Designing a minibinder for a betaproteobacterial antitoxin protein

The target was an antitoxin Xre/MbcA/ParS-like toxin-binding domain-containing protein from Betaproteobacteria.

Target sequence: MLSKTTRSSHRPRNSIKRAGRLKLTMMLLKLFELWQLTTEEKLSTLGMPADYRSVLRRYAHGQAIPGNRDTIDRASHLIAIHQCLRLLFPNNRELAYGWMKTKNKSMHGYSPIEMIDHLGFSGLLIVHRYLSKAVNG

Starting binder: HFSKKEKEKVKKEVEKQLDKLEKKMKELKKSKDKEFIKKEALKVQAILTKLIGMVFFYDLDEDDASKLLARAYSLDIEVIDLEEKVAKEEKND

Nothing was measured at the bench: all structures and effects on binding are computed predictions.

We began with three binder mutations, H1N, I80L and D81N. His1 had no steady contact, Ile80 lay against the target's Met27, Lys30, Leu34 and His82, and Asp81 formed a salt bridge with Lys30. The predicted effect was positive, and this became the current lead. Asn1 grazed target Arg13, Leu80 kept its neighbors except His82, and Asn81 hydrogen-bonded to Lys30. His82 now bonded to binder Gln45, which may have helped, though no single mutation can take the credit.

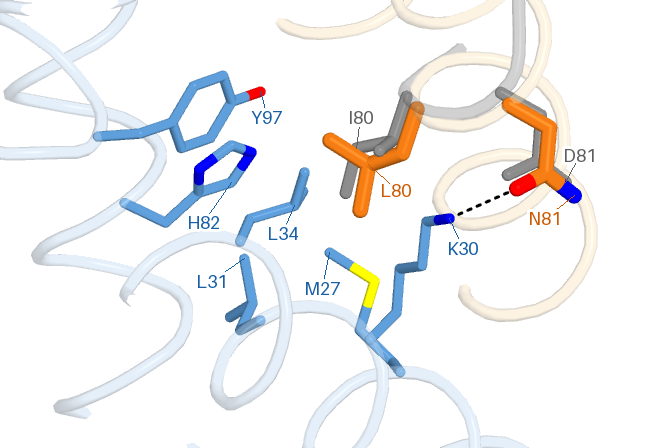
I80L and D81N near target Met27, Lys30, Leu34 and His82, with old side chains gray, new ones orange and target residues blue. These views use one predicted model apiece and draw its polar contacts as dashes; the text counts only contacts that most of the models share.

Next came F56R and D61E. Phe56 had rested on target Asn14, while Asp61, in a loop, had no regular partner. The pair ranked higher and was carried forward. Arg56 hydrogen-bonded to target Ser76, and binder Glu62 gained a salt bridge with target Lys17. Glu61 remained unengaged, so arginine's polar tip seems the likelier contributor.

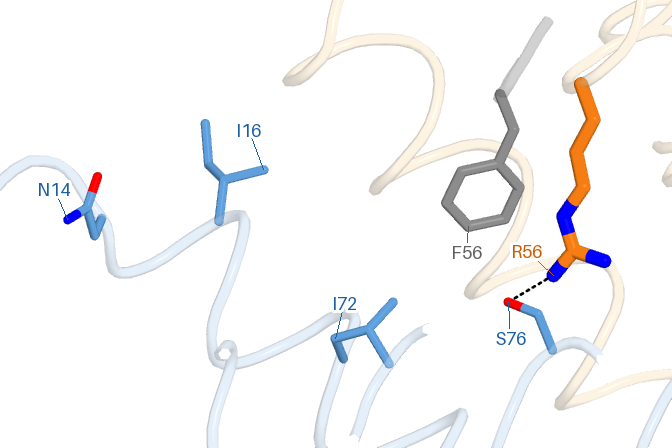
F56R near target Asn14, Ile16, Ile72 and Ser76.

S66F and Y73M changed the binder's third helix, where Ser66 brushed target Ile16, Lys17 and Gly20, and Tyr73 covered target Lys23, Leu24, Met27 and Ile79. They were predicted to be very damaging. Phe66 leaned on Lys17, and Met73 reached only Met27 and Ile79. A slender chain probably could not replace the broad ring, although Phe66 may share the blame.

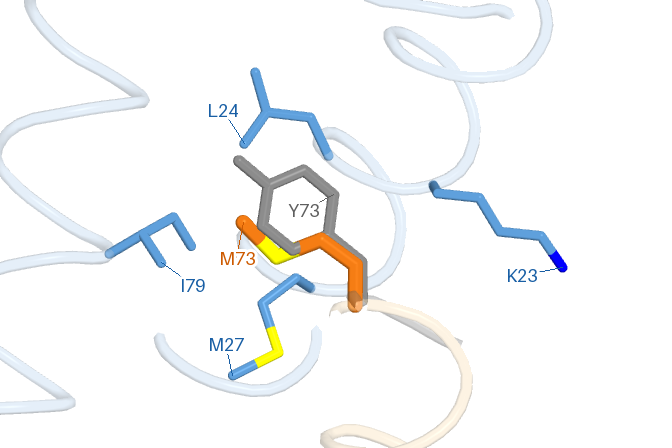
Y73M near target Lys23, Leu24, Met27 and Ile79.

The following step combined I52E, S66D and N81G. Ile52 had skimmed target Gln83, Ser66 lay lightly around target Lys17, and Asn81 bonded to target Lys30. The variant ranked lower. In a shifted pose, Glu52 grazed target Ile79 and Asp66 bonded to the target backbone at Lys17 and Gly20. Gly81 lost Lys30 and may also have loosened its helix.

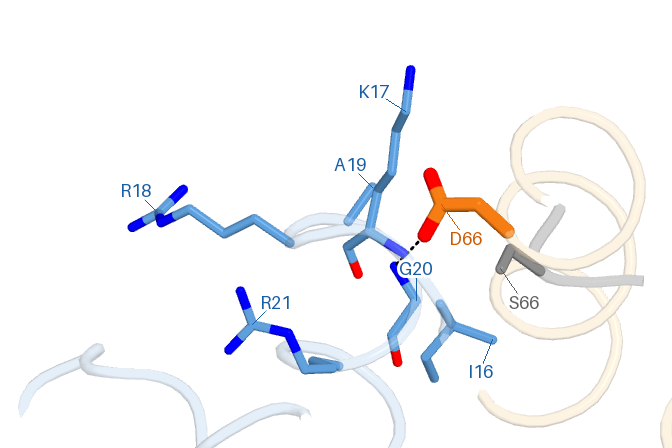
S66D beside the target stretch from Ile16 to Arg21.

Q45Y replaced a second-helix glutamine that hydrogen-bonded to target His82 and Arg86. This was expected to be a much weaker binder. Tyr45 lay against Arg86 but made neither bond, suggesting that the amide's hydrogen bonds mattered more here than bulk.

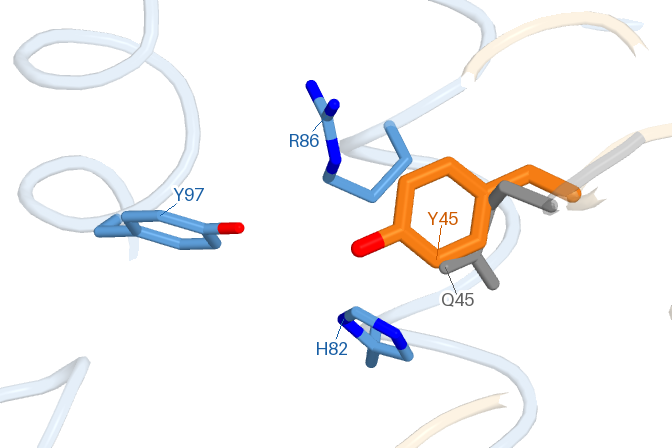
Q45Y near target His82, Arg86 and Tyr97.

E83Q altered a third-helix glutamate that formed salt bridges with target Arg86 and Arg93. The predicted effect was strongly negative. The binder shifted, and Gln83 managed only a hydrogen bond to Arg93. Since the two side chains are nearly the same size, the missing charge was the likely cause.

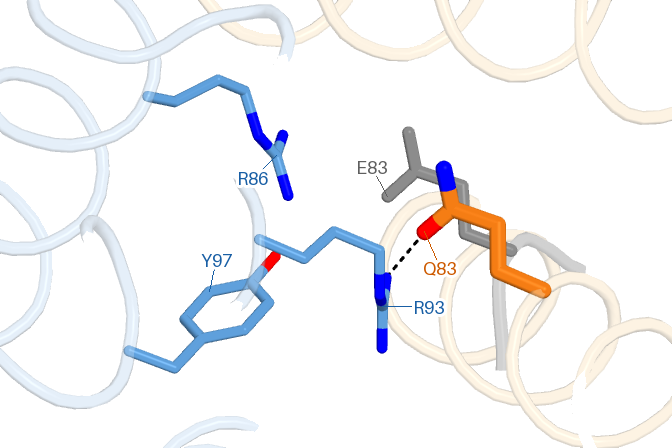
E83Q near target Arg86, Arg93 and Tyr97.

With I77L, the residue resting on target Met26 and Met27 was exchanged for its isomer. The swap was predicted to diminish binding. Leu77 kept both methionines and added target Lys30, but the pose moved, parting binder Gln45 from target His82 and breaking binder Glu62's salt bridge. Different branching may have disturbed the wider fit.

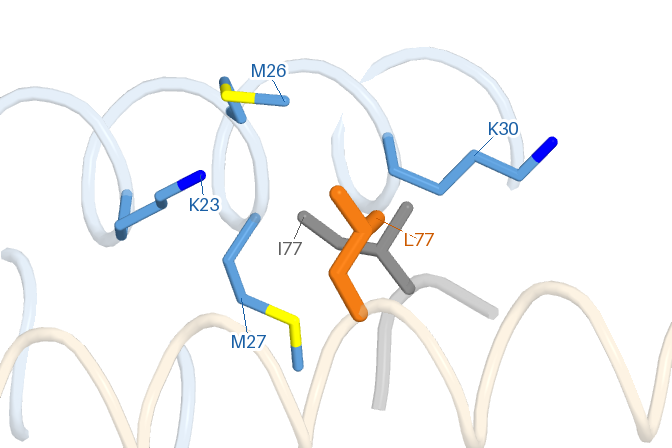
I77L near target Met26, Met27 and Lys30.

A70G and E83L came together, at an alanine touching target Lys23 and the glutamate between the target's arginines. The design ranked far lower. Gly70 scarcely reached Lys23, and Leu83 only brushed Arg93. Losing the salt bridges was probably costly, and glycine may have added unwelcome flexibility.

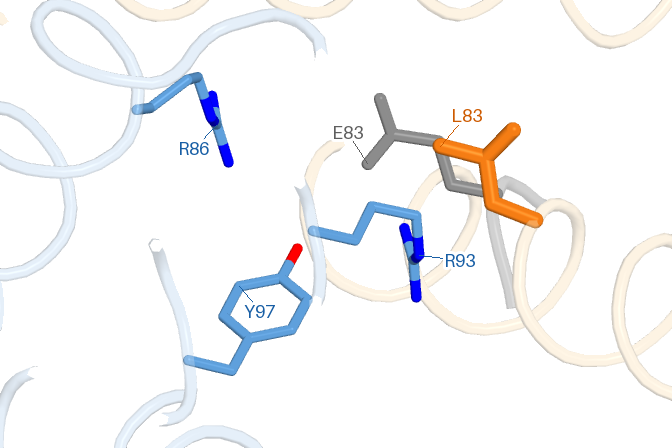
E83L near target Arg86, Arg93 and Tyr97.

E62W replaced the glutamate paired with target Lys17, early in the third helix. Its predicted effect was negative. Trp62 settled against target Arg11 instead, which apparently did not repay the lost charge pair.

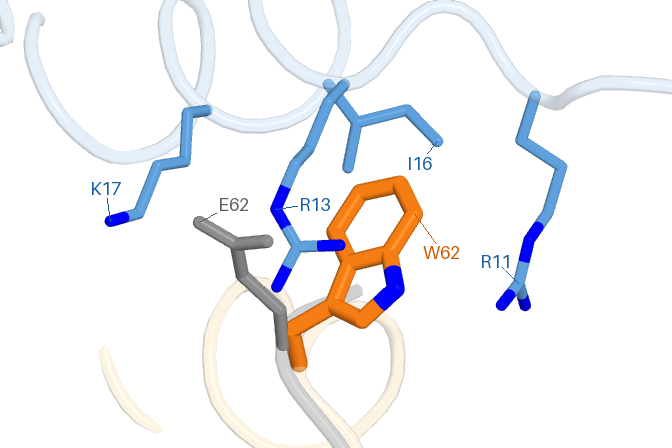
E62W near target Arg11, Arg13, Ile16 and Lys17.

Then came R56M and A70E. Arg56 had bonded to target Ser76, and Ala70 sat against target Lys23. A much weaker binder was expected from this pair. Met56 just reached target Ile72, while Glu70 pressed on target Ala19, Gly20 and Lys23 in a shifted pose. Crowding, the lost hydrogen bond, or both could have been responsible.

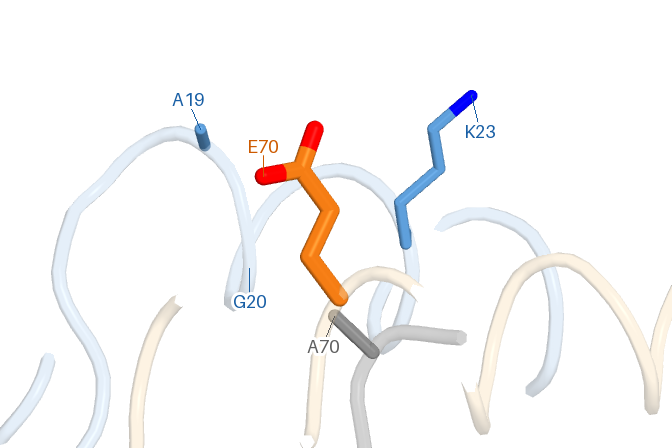
A70E near target Ala19, Gly20 and Lys23.

Another step joined I52V, I77M and E83D. On the target, Ile52 had grazed Gln83, Ile77 touched Met26 and Met27, and Glu83 bridged Arg86 and Arg93. Together they were predicted to diminish binding sharply. The pose shifted, Val52 had no steady partner, Met77 traded Met26 for target Lys30, and Asp83 held only Arg86. Several losses may have added up.

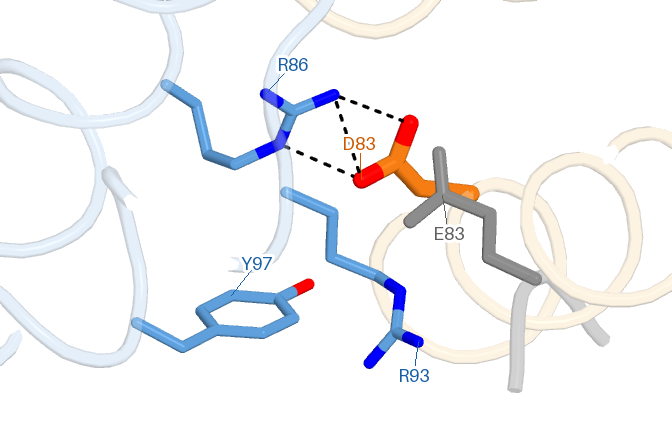
E83D in the triple mutant, near target Arg86, Arg93 and Tyr97.

E83D was then tried alone, shortening the acid that bridged those arginines. It ranked lower than the current lead. Asp83 kept both salt bridges, but the binder moved, and its Gln45 and Glu62 lost their respective bonds to target His82 and Lys17. Reach seemed to matter as well as charge.

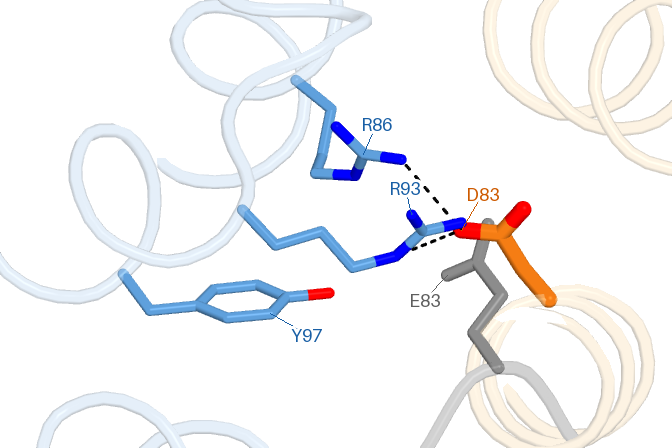
E83D alone, near target Arg86, Arg93 and Tyr97.

L42I, E62Y and I77E changed residues that met, respectively, the target's Pro90, its Lys17, and its Met26 and Met27. The combination was predicted to be severely damaging. The binder could not be placed reliably, so there were no new contacts to interpret. A charge facing the methionines and the lost pairing with Lys17 are plausible causes.

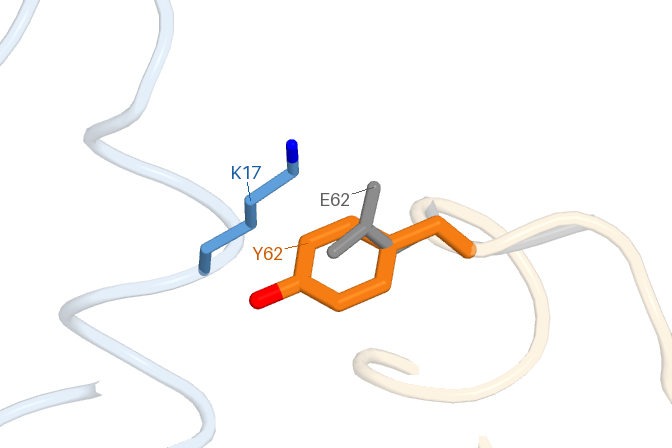
E62Y near target Lys17, with the variant laid onto the earlier design's pose.

Q45S, A70E and E84H followed. Gln45 had bonded to target His82 and Arg86, Ala70 touched target Lys23, and Glu84 paired with target Lys30 close to the like-charged target Glu33. This variant ranked far lower. Its position on the target was too uncertain to explain why, though both designs carrying A70E had now fared badly.

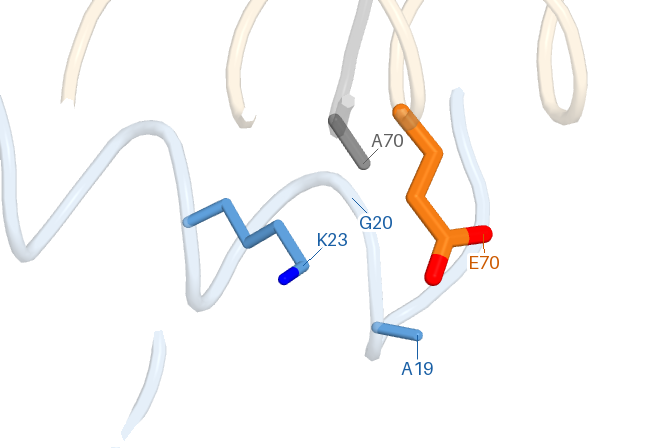
A70E in the triple mutant, near target Ala19, Gly20 and Lys23.

R56F and E84Q restored phenylalanine where arginine bonded to target Ser76, and neutralized the glutamate beside target Lys30 and Glu33. The predicted effect was negative. Phe56 hardly met Ser76, while Gln84 hydrogen-bonded to both Lys30 and Glu33. Easing the repulsion apparently did not offset losing the salt bridge and arginine's hydrogen bond.

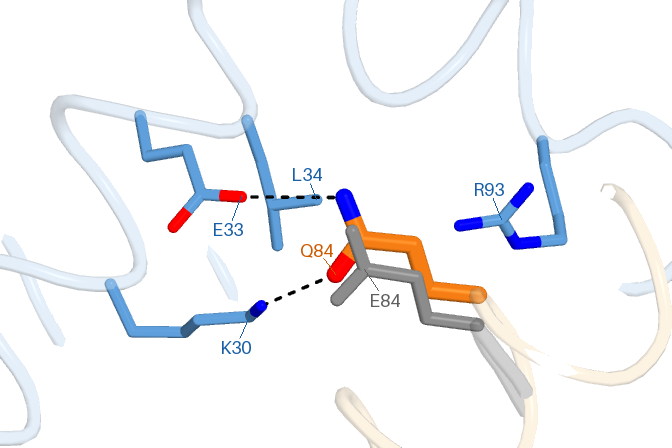
E84Q near target Lys30, Glu33, Leu34 and Arg93.

D76Y, midway along the third helix, replaced an aspartate that touched target Met27 and hydrogen-bonded to target His82. It was predicted to boost binding greatly, and the variant became the current lead. Tyr76 spread across the target's Met27, Ile79 and His82, a largely nonpolar patch that probably suited a ring better than a small acid. Elsewhere, binder Arg56 gained contact with target Asn14, while binder Glu62 gave up its salt bridge.

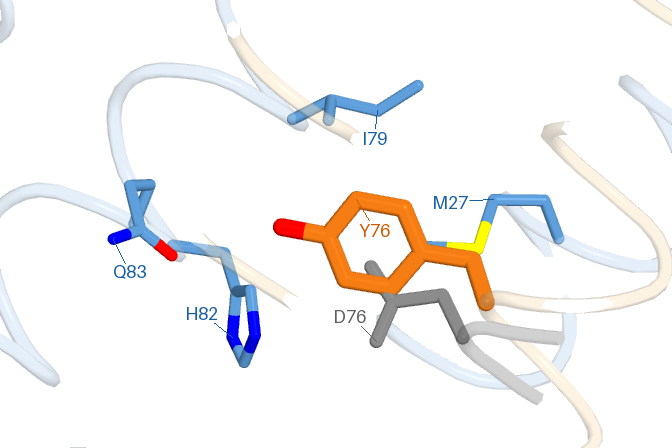
D76Y near target Met27, Ile79, His82 and Gln83.

On that background, E83G removed the side chain that paired with target Arg86 and leaned on target Arg93. The result was expected to be a far weaker binder. It adopted a different pose, with Gly83 only skimming the target's Gln83 and Arg86, suggesting that the glutamate had helped hold the binder in place.

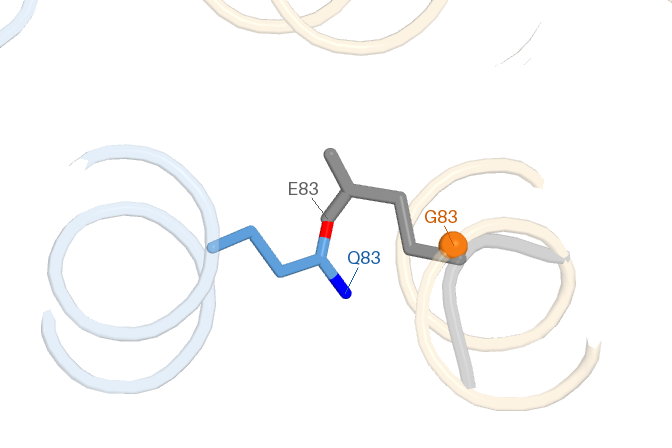
E83G near target Gln83, with the old binder laid onto the new pose.

R56V and N81Q came next. By now Arg56 engaged target Asn14, Asp73 and Ser76, and Asn81 still bonded to target Lys30. The pair was predicted to be tolerated, with about the same rank, and the current lead stayed. Val56 rested on target Ile72, and Gln81 brushed Lys30. New packing of binder Thr49 and Ile52 against target Ile79 may have compensated for the lost polar bonds.

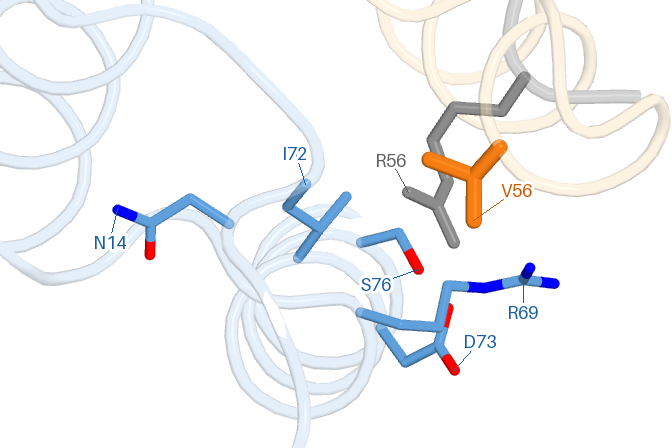
R56V near target Asn14, Ile72, Asp73 and Ser76.

L80A and E84D shortened the leucine lying on target Met27, Lys30 and Leu34, and the glutamate paired with Lys30. The design ranked lower. Asp84 bridged both Lys30 and target Arg93, but Ala80 retained only Lys30, so lost hydrophobic packing seems the likelier explanation.

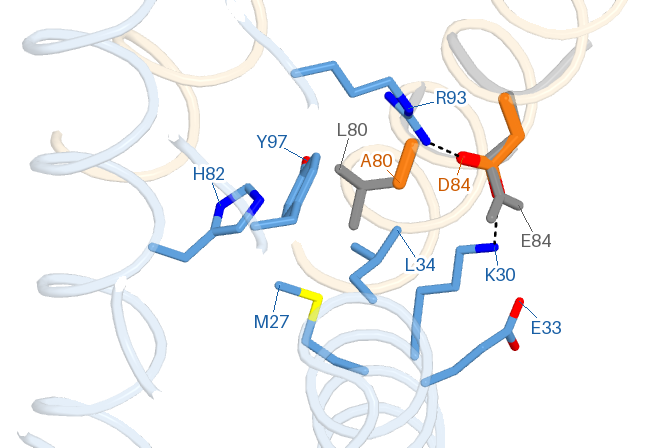
E84D and L80A near target Met27, Lys30, Glu33, Leu34 and Arg93.

The best design overall was therefore the one from the D76Y step, carrying H1N, F56R, D61E, D76Y, I80L and D81N. It ranked far higher than the start, and its interface was predicted with confidence.

Final binder: NFSKKEKEKVKKEVEKQLDKLEKKMKELKKSKDKEFIKKEALKVQAILTKLIGMVRFYDLEEDDASKLLARAYSLYIEVLNLEEKVAKEEKND

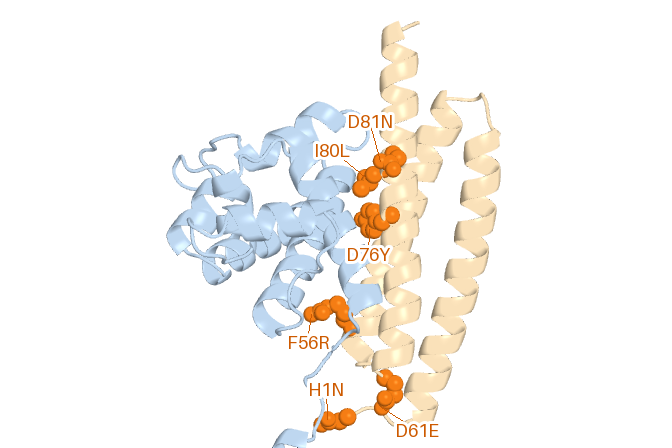
The final complex, with the target pale blue, the binder pale orange and side chains that differ from the start as orange spheres.

Against this target, the predictions favored a third helix that laid large nonpolar side chains around the target's Met27 and Ile79: tyrosines at binder positions 73 and 76, isoleucine at 77 and leucine at 80. Tyr76 was the only gain isolated by a single mutation. Beside that patch they favored binder Glu83, with the charge and length to meet target Arg86 and Arg93, and binder Gln45, whose amide bonded to target His82.

At the edges, the favored design set acids at binder positions 62, 63 and 84 against the target's Lys17 and Lys30. Binder positions 56 and 81 allowed some freedom, since valine and glutamine together did about as well as arginine and asparagine. The predictions disfavored every replacement tried for Glu83, as well as tyrosine at 45, tryptophan at 62 and even leucine at 77. Less certainly, because those mutations came in combinations, they also argued against replacing Ala70, removing the ring at 73 or shrinking Leu80.